# Mutating a minibinder against a Dojkabacteria tail protein

The target is a tail protein from Candidatus Dojkabacteria bacterium, possibly a single domain of it.

Target sequence: MGRSNIHAELHQGQESLNDPGDAGTIIVDKDLQMCEMVSGESAETRTLKAPTRAGIRLALRLLTDGGGEIIVHAAEGFNRDEETDATFADAGDLLSLISVTTTTGYRWEVIDGNIGVTLA

The site is a face of strands and their adjoining loops. A 65-residue minibinder covers it, mainly with its second helix and the preceding loop.

Starting binder: MSPAARERRAQIEARYRAFQQWLAGDPDEFDGLSPEEKEENKRLLSDADEDIRRRMLAAVDAADQ

A model of the two together, with the target as the first chain:
């Protein structure tokens, strides 16, 4: 049985960004970063700070599932429906993002390749 | 190529085409931006989506080996 690890293929060459932990803030200042998160037994949150320019690629991944979900909150939203919460429940969940220009600044936009992440 | 891999490749290509068609249709989520800003956003999204497509197809091919 040869099982593809689409996460490794999708994000080969990306620089690692430290998981800030429960209630921590994810700040992205470089292109092509991946934040691999580790959940504990209880529900956790992260805040994803608005990007500082358009064109920054970011991946968020649940690496180790301790049993609790992680909700990543982006106040500016993730898409045209202005969904602000991305829920990671299972190890291997992956959200691929790129920053875009808005009338008020910049925000993260979900690109194709979402695996298991619920947006609300 | 196995039938499962063929179907998964077709799904990836179909999603890519639908996404590119949506971008070409001048998405209303960019209303209020200048023409230059709209084109830059569309280019960024289009290029990123094409990159994701290529990587997803490579992953399907690797799993089919």
């Amino acid at each position: 049985m040869g099982r593809s690890n689409i996460h490794a293929e999708l994000h080969q060459g990306q620089e690692s960004l430290n998981d800030p932990g429960d209630a921590g803030t994810i700040i992205v200042d470089k292109d092509l970063q991946m934040c691999e998160m580790v959940s504990g037994e209880s529900a956790e949150t992260r805040t994803l700070k608005a990007p500082t320019r358009a064109g920054i690629r970011l991946a968020l991944r649940l690496l180790t599932d301790g049993g609790g979900e992680i909700i990543v909150h982006a106040a500016e939203g993730f898409n045209r429906d202005e969904e602000t919460d991305a829920t990671f429940a299972d190890a291997g969940d992956l959200l691929s993002l790129i920053s875009v220009t808005t009338t008020t600044g910049y925000r993260w936009e979900v690109i194709d390749g979402n695996i298991g992440v619920t947006l609300a | 190529m196995s039938p499962a891999a063929r179907e998964r490749r077709a799904q990836i290509e179909a999603r890519y085409r639908a996404f590119q068609q949506w971008l070409a249709g001048d998405p209303d989520e960019f209303d209020g931006l200048s023409p230059e800003e709209k084109e830059e956003n569309k280019r960024l999204l289009s290029d990123a989506d094409e990159d994701i497509r290529r990587r997803m197809l490579a992953a399907v091919d690797a799993a089919d080996q």

On the target, nonpolar I98, V100 and I111 lie among charged R57, R80, R107, E109 and D112. Each trial mutates the parent, meaning the best design so far, and is compared with it. All structures and outcomes here come from computation, with nothing measured in an assay.

## Trial 1: D28M, E29P, A48L

Binder D28 has no steady contact, E29 hydrogen-bonds to the backbone of target R80 and forms a salt bridge with R107, and A48 rests on target R57 and I111. Introduce D28M, E29P and A48L, and predicted binding declines sharply.

The variant has no reliable pose, so its contacts cannot be read. Losing the glutamate or crowding position 48 could each contribute. The parent stays.

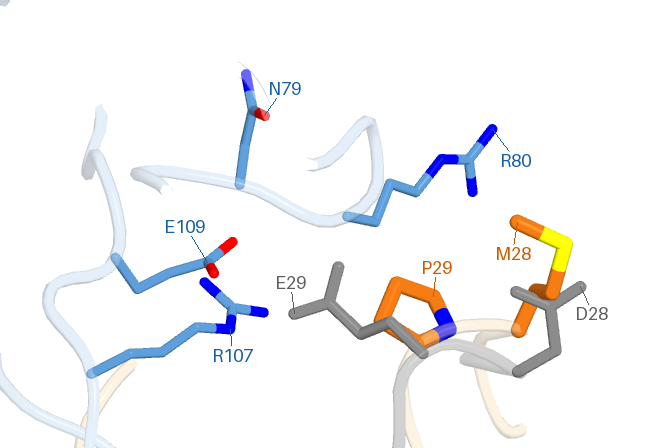
E29P and D28M, laid onto the parent's pose near target N79, R80, R107 and E109, with old side chains gray, new ones orange and target residues blue. Only one of the repeated predictions is pictured each time, with dashes for its possible hydrogen bonds; the text goes by what most predictions agree on, which may be fewer bonds.

## Trial 2: R15K

Binder R15, in the first helix, forms a salt bridge with target D112. When R15K is introduced into the parent, predicted binding improves.

The lysine only grazes D112, while binder D49 now packs against that residue. These contacts do not explain the gain, though it belongs to this mutation alone. R15K is carried forward.

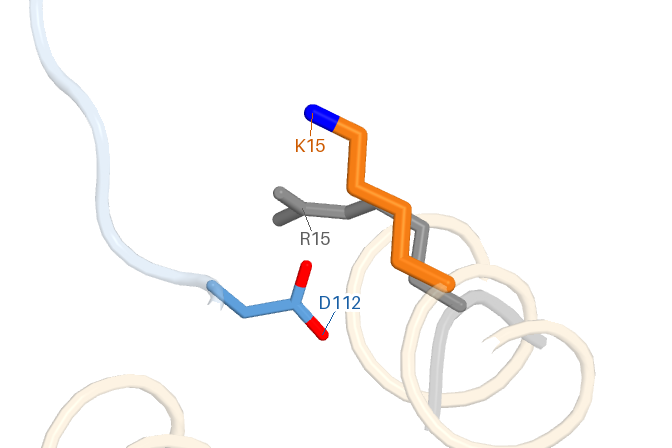
R15K beside target D112.

## Trial 3: F19Y, D49R, I52L

Binder F19 brushes target V110, I111 and D112, D49 sits against the like-charged D112, and I52 packs on target L10, I111 and D112. For predicted binding, F19Y, D49R and I52L together are inconsequential.

R49 gains a salt bridge with target D112 and a hydrogen bond to the I111 backbone, and Y19 packs on I111. However, L52 loses target L10 and binder R55 lets go of target E9. Gains and losses may cancel, and the parent stays.

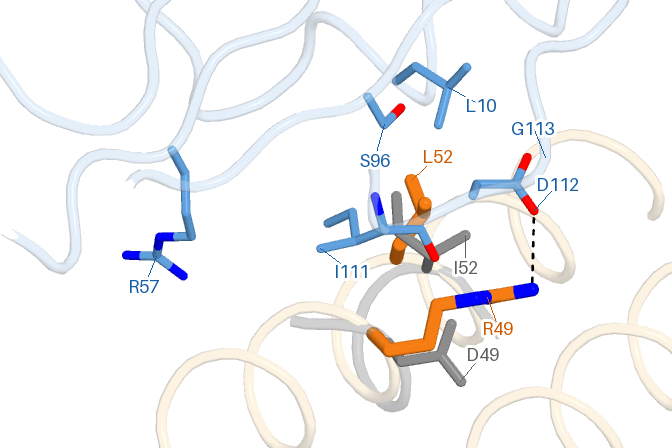
I52L and D49R among target L10, S96, I111 and D112.

## Trial 4: P3E

Binder P3, at the start of the first helix, has no steady target contact. Introduce P3E and what you get is essentially no shift in predicted binding.

The glutamate makes no contact either, probably because it is too far from the site. It is not kept.

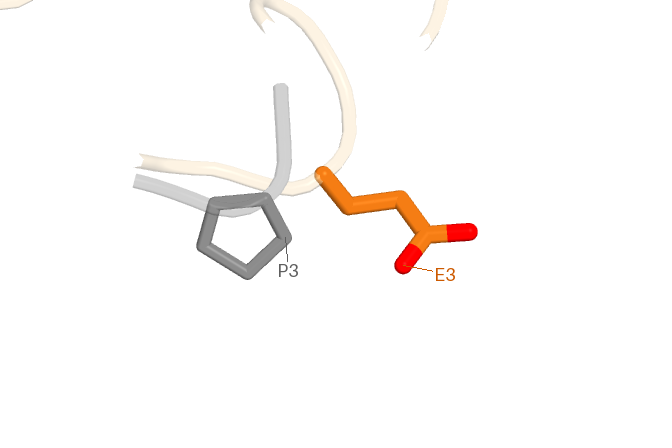
P3E, with no target residue near enough to draw.

## Trial 5: E29D, F30L, A59L

In the binder's loop, E29 holds target R80 and R107 and F30 grazes V100; on the second helix, A59 rests on target I6 and E9. When E29D, F30L and A59L enter the parent, predicted binding falls steeply.

L30 reaches target T102 and L59 adds target L10, but D29 has no steady partner. Aspartate keeps the charge with one less methylene, which suggests that reach matters here. The parent stays.

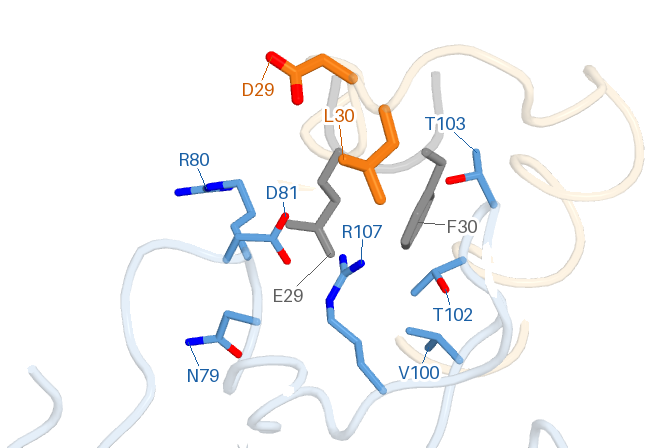
E29D and F30L near target R80, V100, T102 and R107.

## Trial 6: L33P, E37D, A48F

Binder L33 lies across target T101, T102 and T103, E37 touches T101, and A48 meets target R57 and I111. For predicted binding, the combination of L33P, E37D and A48F is very harmful.

P33 loses target T103, while D37 keeps T101. F48 adds target L10 and I98, but binder D51 loses its salt bridge with target R57. The ring may wedge the helix out of position despite touching more residues. None is kept.

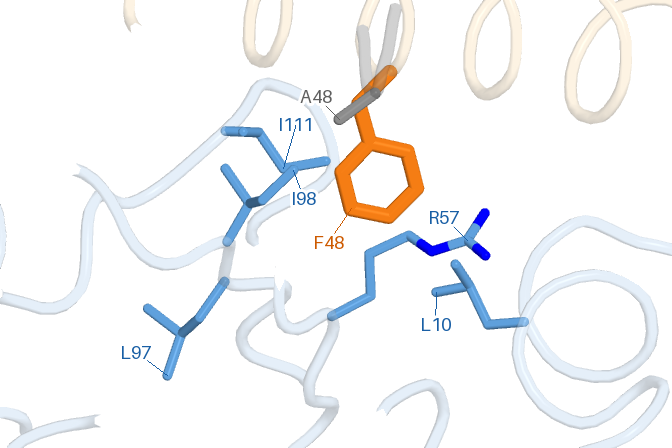
A48F among target L10, R57, I98 and I111.

## Trial 7: I12A, D49F, A58L

Binder I12 has no steady target contact, D49 lies against target D112, and A58 skims target E9. Introduce I12A, D49F and A58L, and modelled binding drops a long way.

F49 packs on target I111 and D112 but cannot pair with the carboxylate. A12 and L58 make no steady contact, and binder I52 and R55 release target L10 and E9, respectively. Trimming I12 might also loosen the binder's own fold. The parent stays.

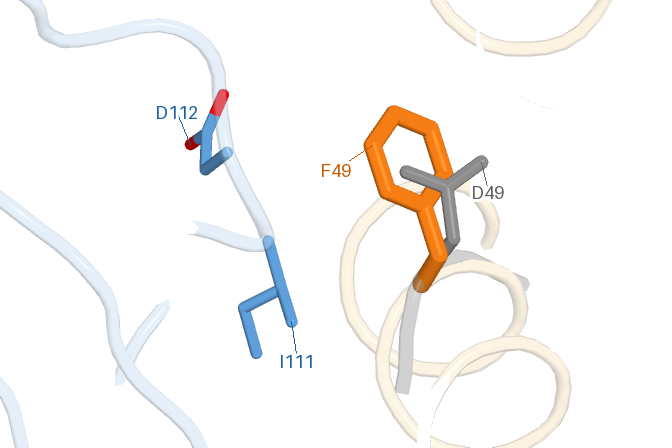
D49F beside target I111 and D112.

## Trial 8: E29S, E37D, I52L

Binder E29 bonds to target R80 and R107, E37 touches target T101, and I52 covers target L10, I111 and D112. When E29S, E37D and I52L are introduced, predicted binding declines.

D37 and L52 keep those contacts, whereas S29 merely rests on target R80. The salt bridge from binder D51 to target R57 also goes. The short, uncharged serine is a likely contributor, and the set is dropped.

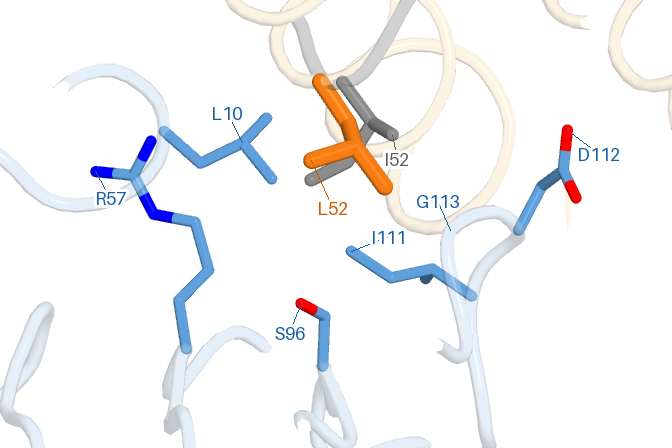
I52L among target L10, S96, I111 and D112.

## Trial 9: D49Q, I52N, M56L

Along the binder's second helix, D49 meets target D112, I52 packs on target L10, I111 and D112, and M56 touches target I6. For predicted binding, D49Q, I52N and M56L are jointly harmful.

Q49 packs on target I111 and D112 and L56 moves to target L10, but N52 only brushes its neighbours. A polar amide probably fills this partly greasy spot poorly, outweighing any relief from removing the charge at 49. The parent stays.

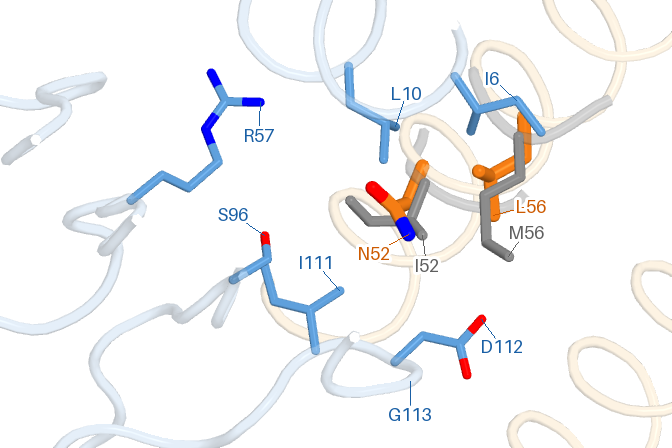
I52N and M56L near target I6, L10, I111 and D112.

## Trial 10: L45A, D49R, M56Q

Binder L45 packs on target I98, V100 and E109, D49 faces the like charge of target D112, and M56 touches target I6. Introduce L45A, D49R and M56Q, and what you get is an improvement in predicted binding.

R49 forms a salt bridge with target D112 and hydrogen-bonds to the I111 backbone. Q56 also hydrogen-bonds to D112, and binder K15 now pairs with it. A45 makes little contact, while binder E29 gains a backbone hydrogen bond to target R107.

Surrounding the aspartate with donors plausibly helps, and the smaller alanine may let the binder settle. D49R was also in the neutral trial 3, so it cannot take sole credit. All three are carried forward.

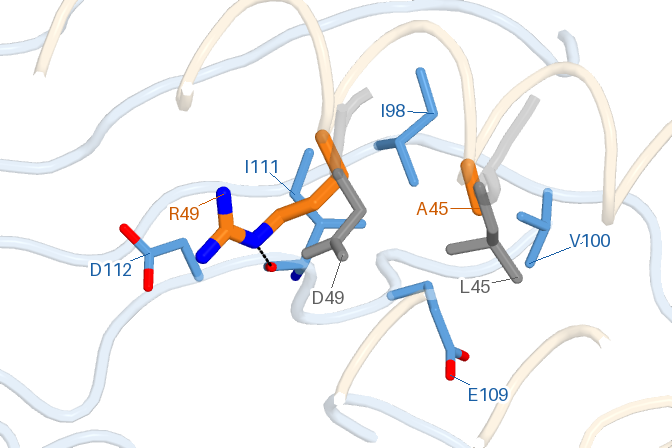
D49R and L45A near target I98, V100, E109, I111 and D112.

## Trial 11: F19Y, I52L, R53Y

Binder F19 now packs on target I111, I52 lies on I111 and D112, and R53 has no steady target contact. When F19Y, I52L and R53Y are introduced into the parent, predicted binding improves.

Y19 keeps target I111, L52 adds target S96, and Y53 stays out of contact. Leucine may fit this parent better, but the contacts explain little. F19Y and I52L brought no net gain in trial 3, so the new background or R53Y could be responsible. All three are kept.

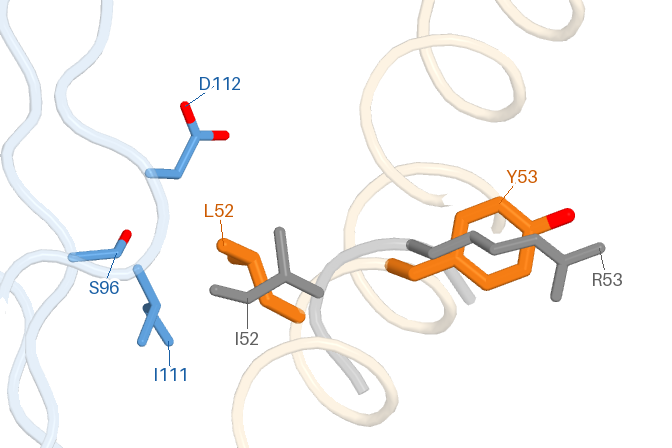
I52L and R53Y, with target S96, I111 and D112.

## Trial 12: E29F, L44H, R49Y

Binder E29 bonds to target R80 and R107, L44 covers target A54 and G55, and R49 bonds to target I111 and D112. For modelled binding, E29F, L44H and R49Y together are severely harmful.

F29 and Y49 still pack against the target, and H44 adds target I98. Yet the salt bridges and hydrogen bonds at 29 and 49 vanish, as does binder D28's bridge in this parent to target R80. Aromatic packing appears a poor substitute for charge pairing. The parent stays.

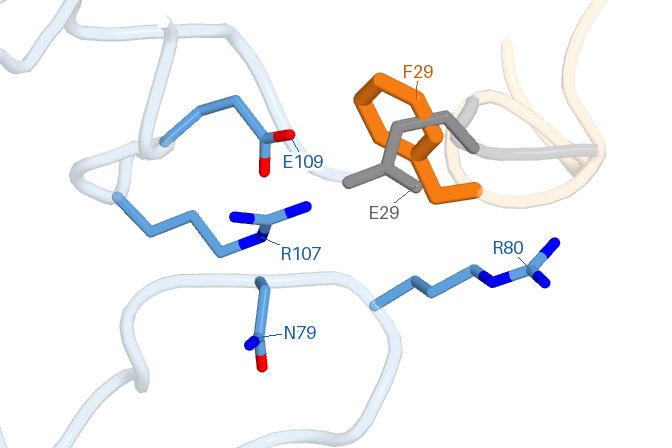
E29F near target N79, R80, R107 and E109.

## Trial 13: Y19R, E37L, A62V

Binder Y19 packs on target I111, E37 grazes target T101, and A62 has no steady contact. Introduce Y19R, E37L and A62V, and predicted binding suffers a large decline.

R19 pairs with target E109 and hydrogen-bonds to the backbone of V110 and I111. L37 packs on target T101, and V62 remains out of contact. Meanwhile, binder K15 loses its bridge to target D112 and L52 leaves target S96. The new bonds may not repay the cost of burying a charge where a ring sat. None is kept.

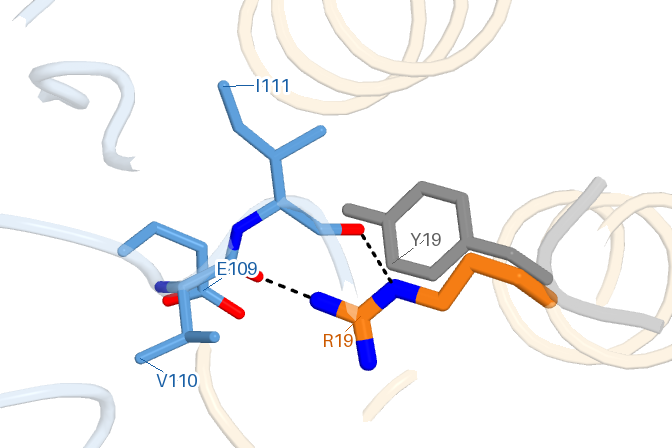
Y19R beside target E109, V110 and I111.

## Trial 14: L33Q, A48M, R55Q

Binder L33 spans target T101 to T103, A48 sits on target R57 and I98, and R55 now touches target L32 and hydrogen-bonds to the backbone of target Q12. When L33Q, A48M and R55Q enter the parent, predicted binding weakens greatly.

The pose shifts. Q33 retains only target T101, M48 meets target R57 and I111, Q55 loses contact, and binder R49 loses its hydrogen bond to I111. As with leucine and phenylalanine, extra bulk at 48 may be the trouble, though it is never tested alone. The parent stays.

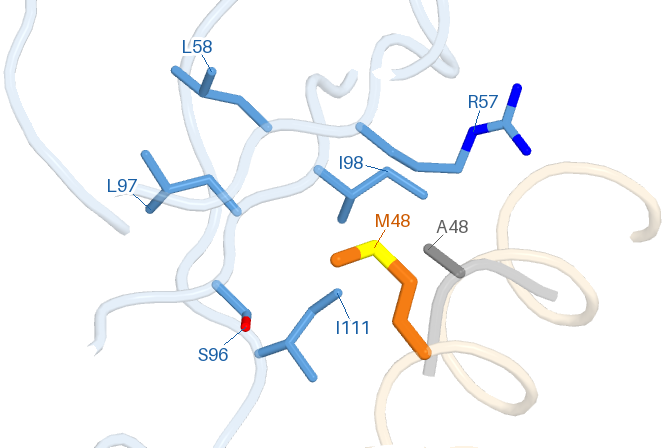
A48M among target R57, S96, I98 and I111.

## Trial 15: F30R, L44M, R49V

Binder F30 packs on target V100 and E109, L44 on target A54 and G55, and R49 bonds to target I111 and D112. For predicted binding, F30R, L44M and R49V are very harmful as a set.

In a shifted pose, R30 hydrogen-bonds to the backbone of target N79 and lies against R80 and R107, while binder E29 loses R80. M44 keeps only target A54, and V49 only packs on target I111. Repulsion among arginines and the lost D112 bridge probably both cost. The parent stays.

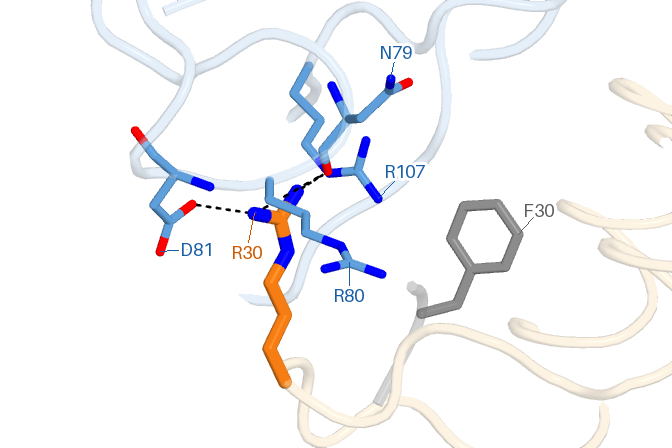
F30R near target N79, R80 and R107, with the parent laid onto the new pose.

## Trial 16: D28E, E29D, F30D

In the binder's loop, D28 pairs with target R80, E29 with R107, and F30 covers target V100 and E109. Introduce D28E, E29D and F30D, and what you get is a decline in predicted binding.

E28 and D29 only skim target R80, and D30 has no steady contact. The loop is more acidic yet loses its salt bridges, so placement seems to matter more than net charge. The set is dropped.

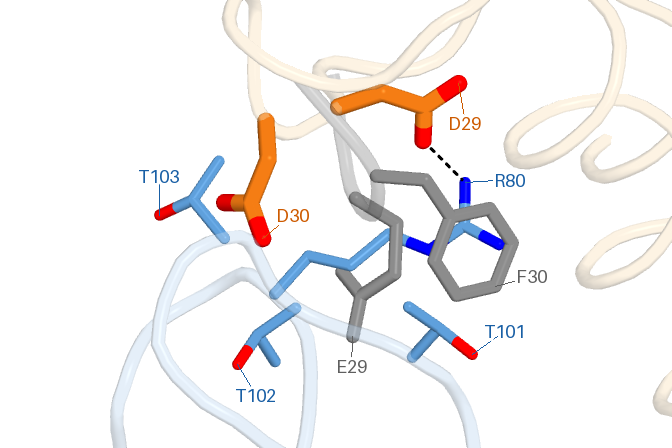
E29D and F30D near target R80 and T101 to T103, with the parent laid onto the new pose.

## Trial 17: K15R, E29K, L33A

Binder K15 pairs with target D112, E29 holds target R80 and R107, and L33 spans target T101 to T103. When K15R, E29K and L33A are introduced, computed binding declines.

R15 keeps the salt bridge, but K29 hardly meets the target's arginines, A33 retains only target T103, and binder D28 loses R80. Charge reversal and thinner packing are likely costs, and undoing the gain of trial 2 may add to them. The parent stays.

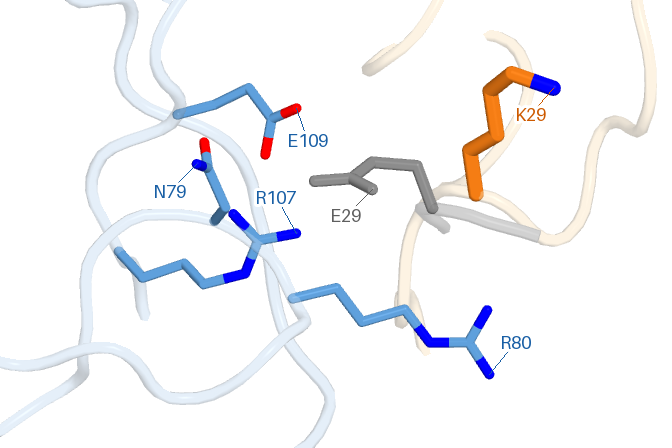
E29K near target N79, R80, R107 and E109.

## Trial 18: K15L, E37L, R49F

Binder K15 and R49 both form salt bridges with target D112, and E37 brushes target T101. For predicted binding, K15L, E37L and R49F together are strongly harmful.

L15 scarcely reaches target D112, L37 packs on T101, and F49 rests on I111 and D112 without bonding. Leaving the target's aspartate with nonpolar neighbours in place of both positive partners is the likeliest cause. None is kept.

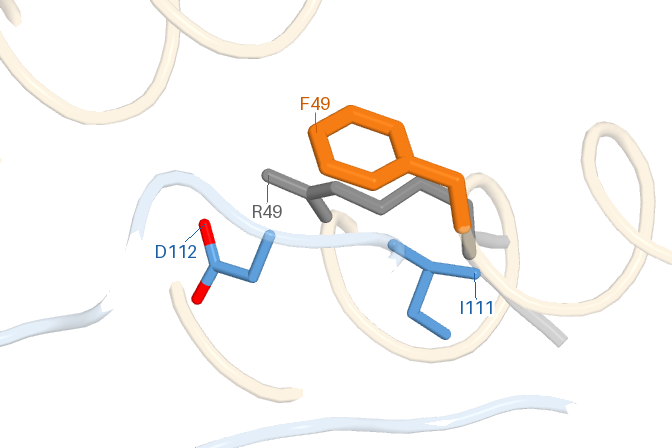
R49F beside target I111 and D112.

## Trial 19: D28Y

Binder D28 packs against target R80 and forms a salt bridge with it. Introduce D28Y and what you get is a decline in predicted binding.

The tyrosine hydrogen-bonds to target E109 instead, while binder E29 loses its hold on target R80 and its backbone hydrogen bond to R107. This single mutation suggests that D28 helps position its neighbour as well as supplying charge. The parent stays.

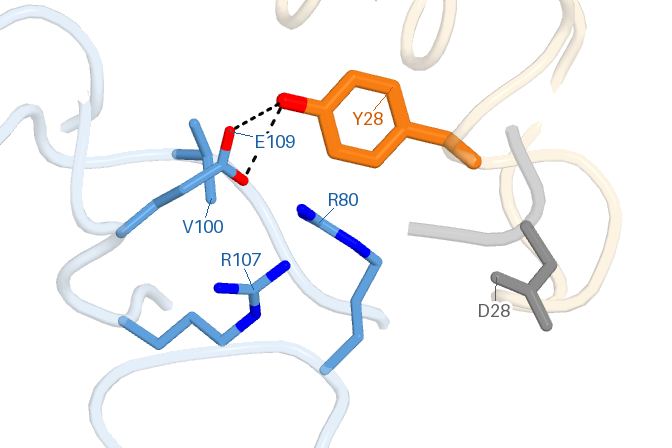
D28Y near target R80, V100, R107 and E109, with the parent laid onto the new pose.

## The best design and what the target wants

The best design is that of trial 11, carrying R15K, F19Y, L45A, D49R, I52L, R53Y and M56Q. It is predicted to bind far better than the start, with a confidently modelled interface.

Final binder: MSPAARERRAQIEAKYRAYQQWLAGDPDEFDGLSPEEKEENKRLASDAREDLYRRQLAAVDAADQ

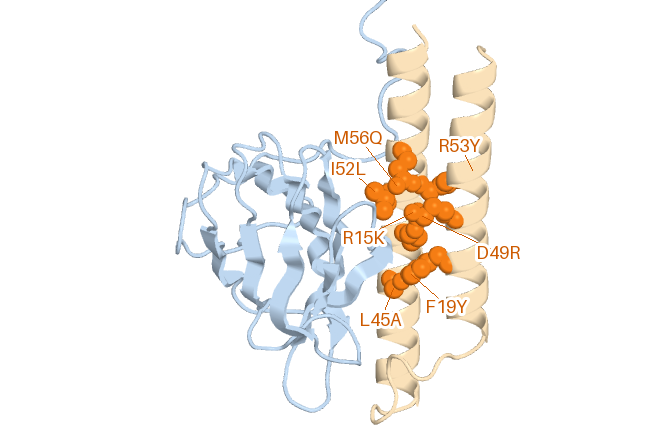
The whole final complex, with the target pale blue, the binder pale orange and the side chains changed from the start as orange spheres.

The predictions favor two oppositely charged anchors. Target D112 is best met by positive charges and hydrogen-bond donors: lysine at binder position 15, arginine at 49 and glutamine at 56. Target R80 and R107 are best met by aspartate at binder position 28 and glutamate at 29. Every variant replacing E29 fares worse, even those with aspartate.

Around these anchors, the predictions favor fitted nonpolar packing. On the binder, that means an aromatic ring at 19 against target I111, F30 on V100, L33 across the threonine loop, L44 on A54 and G55, and leucine or isoleucine at 52. Alanine suits 48, and the best design has it at 45 too. Binder N41 hydrogen-bonding to the target T101 backbone, D51 pairing with target R57, and R55 reaching the target Q12 backbone complete the interface.

The predictions disfavor bulk at binder position 48, positive charge at 29 or 30, a small polar residue at 52, and uncharged replacements at 49. Most of these lessons are inferred from grouped mutations, but a pattern recurs: new contacts seldom raise predicted binding when they come at the expense of established salt bridges.